The target was the small ribosomal subunit protein bS6, a component of the bacterial ribosome. Its binding site combined a surface of strands, the loops beside them, and a helical stretch rich in nonpolar side chains.

Target sequence: MKYYEIVLMIHPDKSDKVKVFISNYNRFIVEKKGKVHRTEDWGRRQLAYPIKKLQKAHYILMNIELSSNYIHEVRKKIQFDNFIIRHLIMCTTKNNITPSIMMNAVKEQQQEKRLSPVTNRSLVS

The starting binder was a nanobody: QVQLQESGGGLVQAGGSLRLSCAASGRTFSVFLVGWFRKAPGKEREFVAAIQLAGGNAYYADSVKGRFAFSRDNAKNTVYLQMNSLKPEDTAVYYCVAVTLIPGPGGGLRLLAYWGQGTQVTVSS

The predicted pose of the binder on its target:
């Protein structure tokens, strides 16, 4: 059994169906002998910049416990869901109370700095 | 496009208190997480604390748990880190970090971090 943190970005016009959506995912995970530890409904939030002409999206966070044998079935369900525009799945540990999103953002930023000379250059005008 | 300004650092004796501030400007409505990292000379940058803005959940590193606490002023787009019972080991440059979600490869999401310039905290014996 492993712990996963999942962020779902849902089309804002589907906000009224989010509770049914969450219930369906909860049932799917329980059917795979997993457990949903936490669901956070972040609501519709304005985007930093447009995605496919959308200015807003509805965000959901889920913390789940599931056998690694079944995480690919959850990913596949997400990928074929017409309501989900984008997603992020991160593996975490049971004892990690640090937000996985924050740690991954720092790690990705460091990696981009090493691999993208443009973002690392300092220009003196 | 988020700019962060830290303040509230300084010199304090062991056992003392400081309150760090992180004021955000720009597209602040897209920020999901705000947190603090610290960097001491000769050490790697370390996670200190983070808060999820939508739900208000706060996370603390074990080394600061019970001594540091978040608060915020949404009208000013500012989060605060109250640092109590300070120890010489807390001496570091403290960086505010704000995290947004942006489009990533393959229909996924990526994390994008914005960093402040840092504020020095020095705790003397």
């Amino acid at each position: 059994m492993k712990y996963y943190e999942i962020v779902l970005m849902i089309h804002p016009d589907k906000s009224d169906k989010v509770k049914v959506f969450i219930s369906n995912y909860n049932r799917f995970i329980v059917e795979k002998k997993g457990k949903v530890h936490r669901t956070e409904d972040w609501g519709r939030r304005q985007l930093a910049y447009p995605i496919k002409k959308l200015q807003k999206a509805h965000y959901i966070l889920m913390n789940i416990e599931l056998s690694s044998n079944y995480i690919h079935e959850v990913r596949k369900k997400i990928q074929f869901d017409n309501f989900i525009i984008r997603h992020l799945i991160m593996c975490t540990t049971k004892n990690n109370i640090t937000p996985s999103i924050m740690m991954n953002a720092v790690k990705e930023q460091q990696q981009e700095k090493r691999l993208s000379p443009v973002t690392n250059r300092s220009l003196v005008s | 496009q988020v700019q962060l300004q830290e303040s509230g650092g300084g010199l304090v004796q062991a056992g003392g208190s400081l309150r760090l501030s992180c004021a955000a400007s720009g597209r602040t409505f897209s920020v999901f997480l705000v947190g603090w990292f610290r960097k001491a000379p000769g050490k790697e940058r370390e996670f200190v604390a983070a808060i999820q803005l939508a739900g208000g959940n706060a996370y603390y590193a074990d080394s600061v748990k019970g001594r540091f606490a978040f608060s915020r002023d949404n009208a000013k787009n500012t989060v605060y880190l109250q640092m109590n019972s300070l120890k010489p080991e807390d001496t570091a440059v403290y960086y505010c970090v704000a995290v947004t979600l942006i489009p990533g490869p393959g229909g996924g999401l990526r994390l994008l971090a914005y960093w402040g310039q840092g504020t020095q905290v020095t705790v003397s014996s």

Residues are numbered sequentially along each chain, not by an antibody scheme. Every structure and outcome here was computed, and none was measured.

At the outset, the binder's CDR1 and CDR2 loops lay around the target's Glu40, Trp42 and Gln46. CDR3 ran along target residues Arg86 to Leu88, and framework side chains covered target Met102, Met103 and Val106. Each step was compared with the best design so far, called the reference.

## Step 1: positions 59 and 110

The binder received p.Tyr59Val in CDR2 and p.Arg110Lys in CDR3. The tyrosine had rested on target Ile97, Thr98 and Pro99, and the arginine had formed a salt bridge with target Glu112. Predicted binding was essentially unchanged, and neither substitution was kept. Valine still reached Thr98 and Pro99, while lysine preserved the bridge, so both apparently covered the old roles.

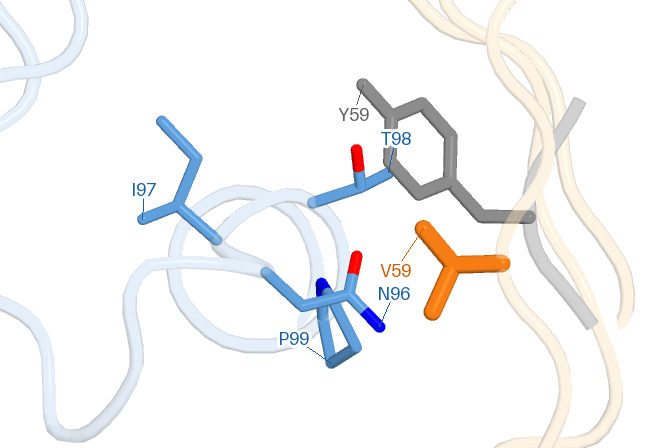
The p.Tyr59Val substitution, old side chain gray and new one orange, with target Asn96 to Pro99 in blue. The close-ups each come from a single predicted structure, whose polar contacts are dashed; some don't hold up in repeat predictions, and the text doesn't count them.

## Step 2: positions 101 and 112

Next came p.Leu101Ala and p.Leu112Phe, both in CDR3. Leu101 had leaned on the target's Tyr59, while Leu112 only grazed target Gln109. The variant scored below the reference and could not be placed reliably on the target. Lost nonpolar contact at 101 was a plausible cause, but the two substitutions could not be separated.

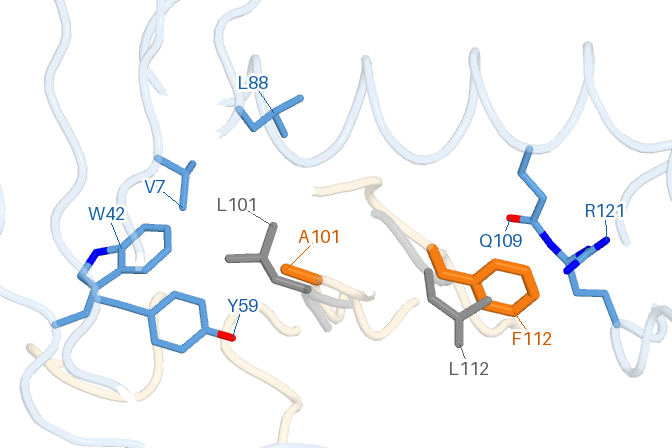
The p.Leu101Ala and p.Leu112Phe substitutions, with target residues including Val7, Tyr59 and Gln109.

## Step 3: position 33

In CDR1, p.Leu33Phe replaced a leucine that touched target Ile101 and Met102. This design was predicted to bind more tightly and became the reference. Phenylalanine kept both contacts and added target Trp42 and Pro99, while binder Ser30 gained hydrogen bonds to the backbone of target Gln46. The larger ring probably filled the nonpolar space between strand and helix better.

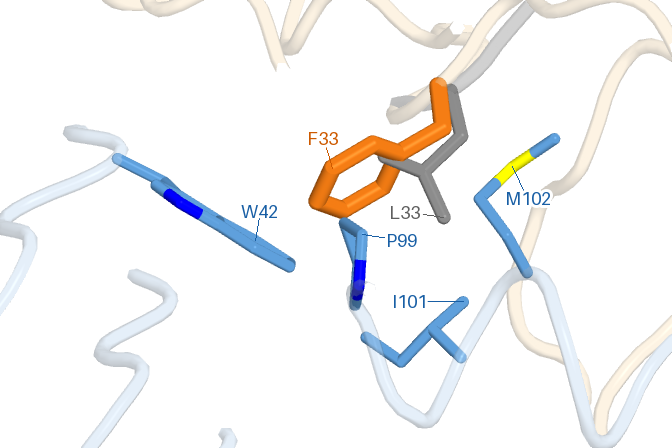
The p.Leu33Phe substitution among target Trp42, Pro99, Ile101 and Met102.

## Step 4: positions 29 and 52

This step paired p.Phe29Gly in CDR1 with p.Gln52Asn in CDR2. Phe29 had lain against target Leu47 and Ala48, and Gln52 against target Trp42. The prediction came out about level, so the reference stood. Asparagine hydrogen-bonded to target Glu40, but glycine made little contact and binder Ser30 lost its bonds to Gln46. A gain and a loss may have cancelled.

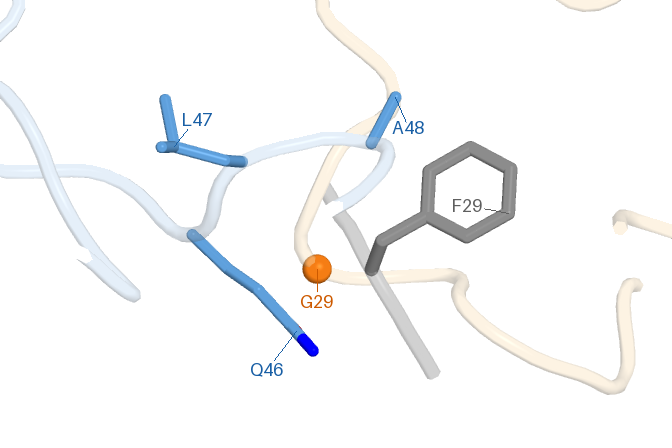
The p.Phe29Gly substitution beside target Gln46, Leu47 and Ala48.

## Step 5: position 103

The CDR3 proline changed by p.Pro103Phe had nestled against target Tyr49, Ile51 and Arg86. Predicted binding was reduced, and proline stayed. Phenylalanine reached target Met9 but lost Tyr49, and binder Ser30 again let go of Gln46. The compact, rigid proline may have shaped the loop in a way a bulky ring could not.

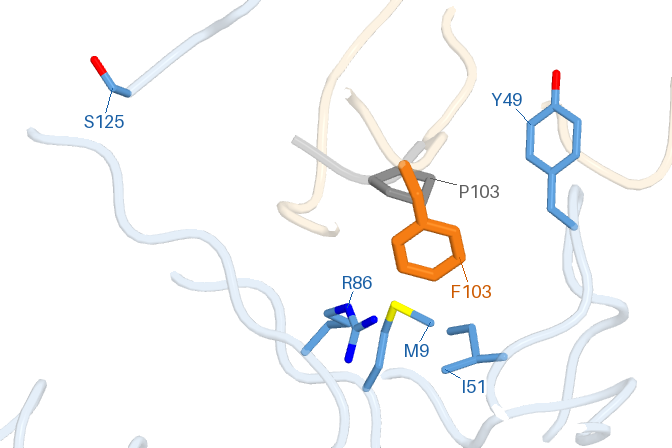
The p.Pro103Phe substitution with target residues including Met9, Tyr49, Ile51 and Arg86.

## Step 6: position 101

With p.Leu101Gly, the binder gave up a side chain that now touched both Val7 and Tyr59 of the target. The variant scored far below the reference, with no dependable placement. Together with the alanine variant, this suggested that the spot needed nonpolar bulk, although glycine may also have loosened the loop.

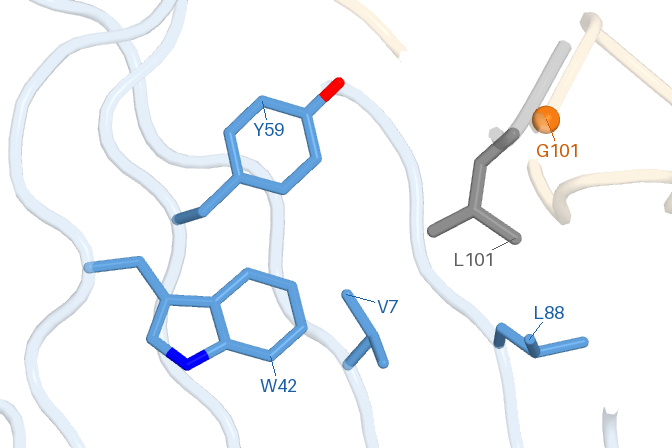
The p.Leu101Gly substitution near target Val7, Trp42, Tyr59 and Leu88.

## Step 7: positions 35 and 109

Here p.Gly35Glu in CDR1 accompanied p.Leu109Thr in CDR3. Gly35 had just brushed target Met102. Leu109 had contacted target Met9, Arg86, His87 and Leu88, and shared a backbone hydrogen bond with His87. The pair came out far behind in the prediction, and the binding arrangement was uncertain. Either a charge crowded against methionine or a smaller, more polar residue at 109 could have been responsible.

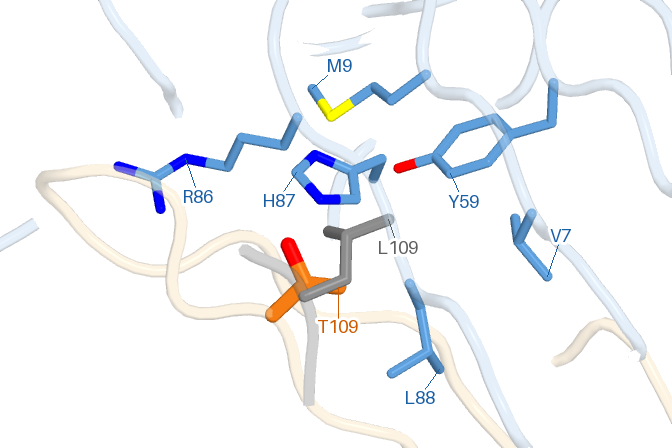
The p.Leu109Thr substitution, with the variant laid onto the earlier design's pose, near target Met9 and Arg86 to Leu88.

## Step 8: position 59

In the current reference, the binder tyrosine replaced by p.Tyr59Trp touched target Arg38 and Pro99 and hydrogen-bonded to Glu40. Predicted binding hardly moved, and tyrosine was retained. Tryptophan met target Ile97 and Pro99 and bonded to the backbone of Asn96 instead, apparently trading one set of contacts for an equivalent one.

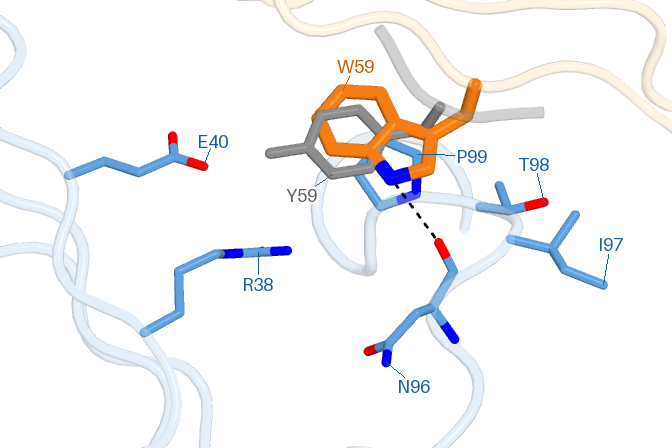
The p.Tyr59Trp substitution with target Arg38, Glu40 and Asn96 to Pro99.

## Step 9: position 52

Now p.Gln52Asn was made alone, shortening the CDR2 side chain that lay on target Trp42. It scored above the reference and was carried forward. Asparagine kept that contact and hydrogen-bonded to target Glu40, so the shorter amide was probably better placed for the carboxylate. The result also suggested that removing binder Phe29 had masked this benefit in step 4.

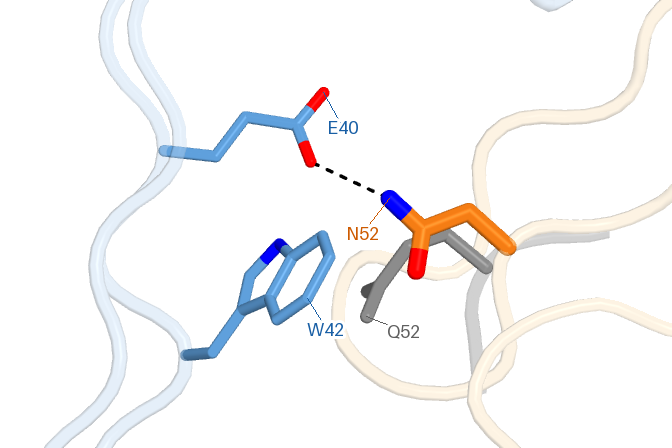
The p.Gln52Asn substitution beside target Glu40 and Trp42.

## Step 10: position 109

The substitution p.Leu109Glu put an acid where the binder's leucine had sat against target Met9, Arg86 and His87. The variant was predicted to bind far more weakly, and no trustworthy complex emerged. Despite the nearby arginine, this spot seemed to need a nonpolar side chain, a reading that also fitted the threonine variant. Burying a carboxylate would mean stripping away its water.

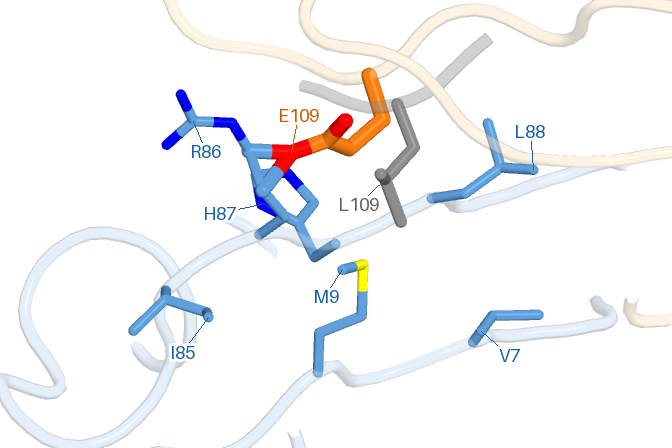
The p.Leu109Glu substitution near target Val7, Met9 and Ile85 to Leu88.

## Step 11: positions 54 and 55

Two CDR2 neighbors changed together, through p.Ala54Pro and p.Gly55Thr. The alanine had touched target Trp42, and the glycine had no consistent partner. Predicted binding was improved, and both entered the reference. Proline contacted target Trp42 and Arg45, and threonine settled against Glu40, though binder Asn57 lost its bond to that glutamate. Added surface and a stiffer loop may both have helped, but neither substitution was tested alone.

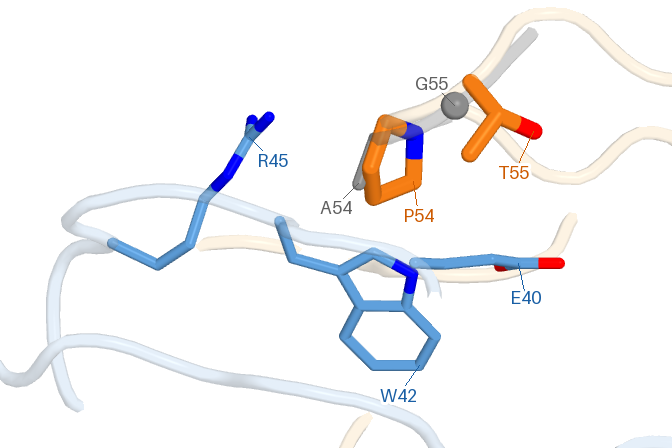
The p.Ala54Pro and p.Gly55Thr substitutions with target Glu40, Trp42 and Arg45.

## Step 12: position 99

In CDR3, p.Val99Leu enlarged a residue lying against Met102 and Ala105 of the target helix. It came out behind in the prediction and was dropped. Leucine additionally reached target Ile101, while binder Leu111 lost touch with target Asn104. The longer side chain may have crowded a space that valine already filled.

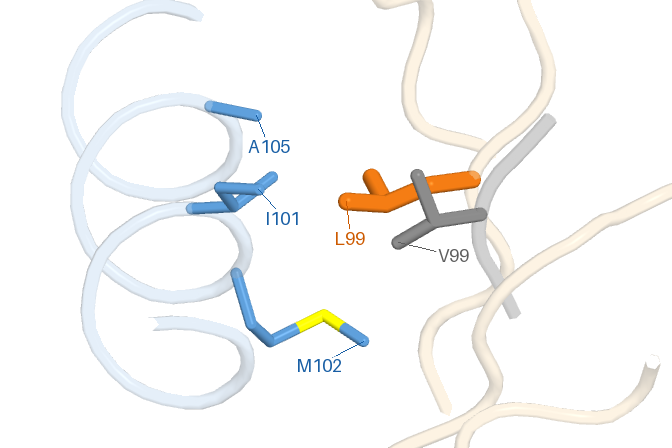
The p.Val99Leu substitution against target Ile101, Met102 and Ala105.

## Step 13: position 104

The CDR3 glycine replaced by p.Gly104Ala had hydrogen-bonded through its backbone to target Arg86. The variant scored on a par with the reference, which was kept. Alanine made the same bond, and its methyl group seemed neither to help nor to obstruct.

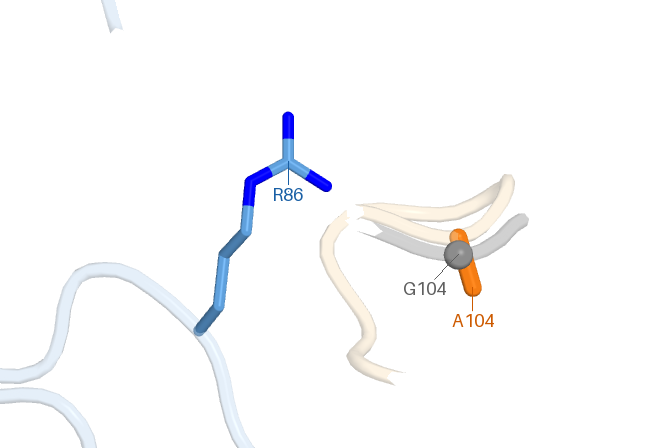
The p.Gly104Ala substitution beside target Arg86.

## Step 14: positions 104 and 108

The same p.Gly104Ala was then combined with p.Gly108Glu. Both binder glycines had offered backbone hydrogen bonds to target Arg86. This pair came out ahead in the prediction and became the reference. Both bonds survived, and the new glutamate formed a salt bridge with target Arg75 and rested on His87. Binder Gly107 also gained hydrogen bonds to His87. Since alanine alone had made no difference, the glutamate probably supplied the gain by meeting a complementary charge.

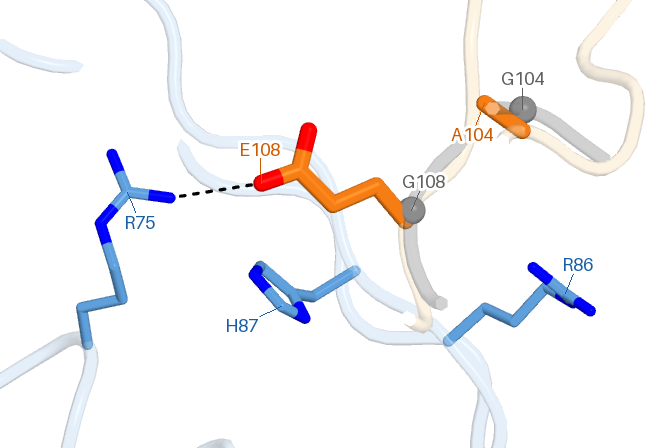
The p.Gly108Glu and p.Gly104Ala substitutions with target Arg75, Arg86 and His87.

## Step 15: positions 34 and 99

This step joined p.Val34Ile in CDR1 with p.Val99Met in CDR3. Val34 had only skimmed target Met102, whereas Val99 sat against Met102 and Ala105. Predicted binding was reduced, so both valines remained. Isoleucine stayed marginal, and methionine reached target Ile101, but binder Val97 and Phe47 each lost a contact. Crowding at 99 would fit the leucine result, though the isoleucine could have contributed.

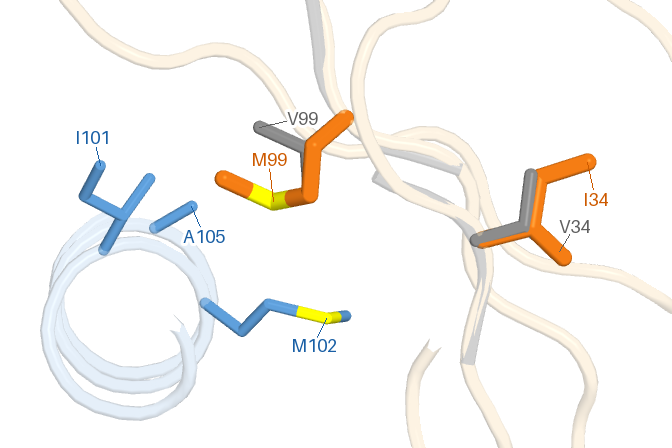
The p.Val99Met and p.Val34Ile substitutions with target Ile101, Met102 and Ala105.

## Step 16: position 31

By this point, the CDR1 valine altered by p.Val31Ile had no stable contact with the target. Predicted binding was about the same, and the substitution was not adopted. Isoleucine found no partner either, which probably explained the indifference.

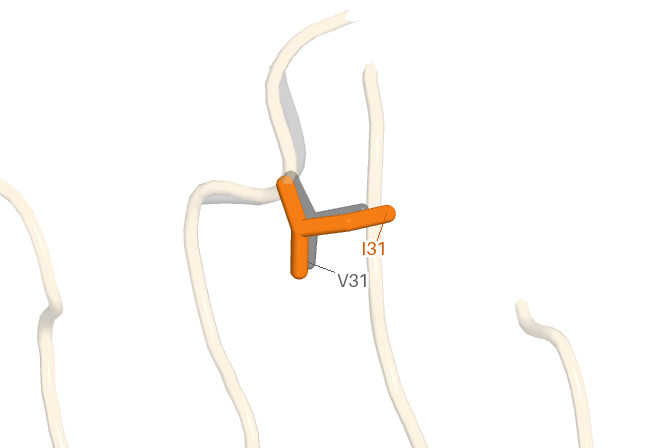
The p.Val31Ile substitution, with no target residue close enough to be drawn.

## Step 17: position 33

With p.Phe33Arg, a positive charge replaced the binder ring lying among target Trp42, Pro99 and Ile101. The variant scored below the reference and was set aside. Arginine formed a salt bridge with target Glu5, but it lost Trp42 and Pro99, the binder shifted, and its Ser30 no longer bonded to Gln46. The ion pair apparently could not repay the lost aromatic fit.

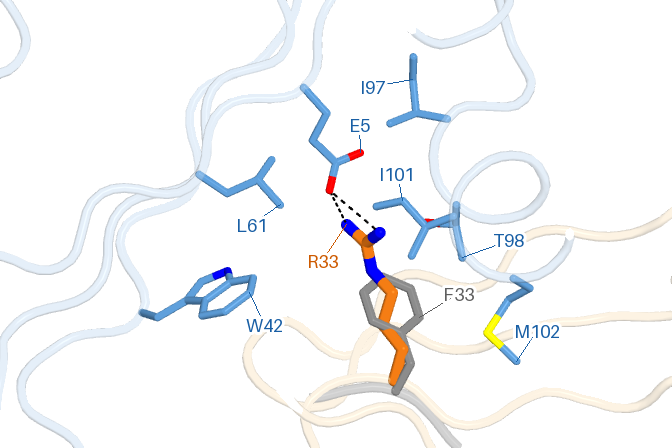
The p.Phe33Arg substitution with target residues including Glu5, Trp42, Thr98 and Ile101.

## Step 18: positions 59 and 111

The binder received p.Tyr59Gln and p.Leu111Glu. Its tyrosine had touched target Pro99, and its leucine had spanned target Leu88, Ile101, Asn104 and Ala105. The design was predicted to bind more weakly, and the reference held. Glutamine moved to target Ile97 and Thr98, while glutamate hydrogen-bonded to Asn104 but lost Leu88 and Ile101. Because position 59 had tolerated other residues, the charge at 111 was the likelier cause, though it was not isolated.

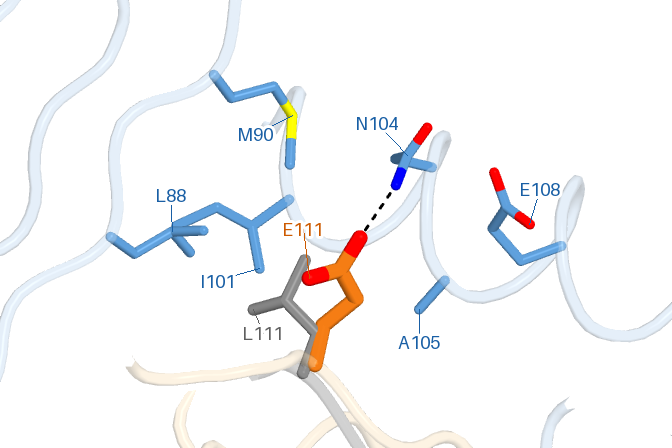
The p.Leu111Glu substitution with target residues including Leu88, Ile101, Asn104 and Ala105.

## The resulting design

The best design came from step 14 and carried p.Leu33Phe, p.Gln52Asn, p.Ala54Pro, p.Gly55Thr, p.Gly104Ala and p.Gly108Glu. It scored far above the starting nanobody, with a confidently modelled interface.

Final sequence: QVQLQESGGGLVQAGGSLRLSCAASGRTFSVFFVGWFRKAPGKEREFVAAINLPTGNAYYADSVKGRFAFSRDNAKNTVYLQMNSLKPEDTAVYYCVAVTLIPAPGGELRLLAYWGQGTQVTVSS

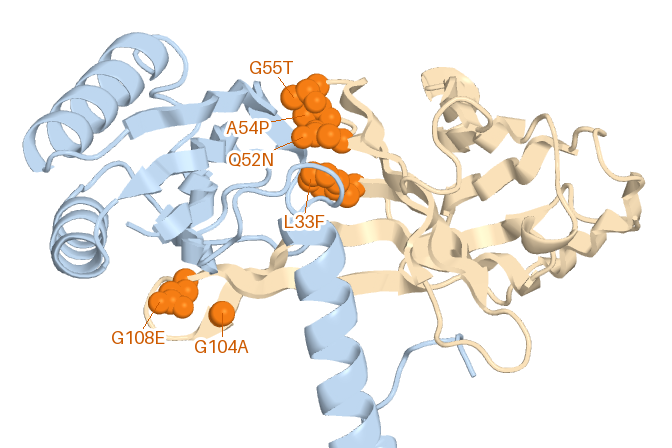
The whole final complex, target pale blue and binder pale orange, with side chains that differ from the start as orange spheres.

The predictions favored a nonpolar center built on the binder's Phe33, Leu101 and Leu109, and probably Leu111. Valine suited position 99 and proline suited 103, while framework Phe37, Phe47 and Trp115, never varied, covered the target's helix and the loop before it.

Around that center, they favored well-placed polar groups: asparagine at binder position 52 for target Glu40, and glutamate at 108 for target Arg75. The binder's Pro54 and Thr55 were favored as a pair, and its Ser30 and CDR3 backbone supplied hydrogen bonds to target Gln46, Arg86 and His87. Binder positions 31, 59 and 104 tolerated some variation.

The changes to avoid, by these predictions, were shrinking the binder's Leu101, enlarging Val99 or Pro103, and putting charge at 33, 109 or probably 111, where the target offered mainly nonpolar surface.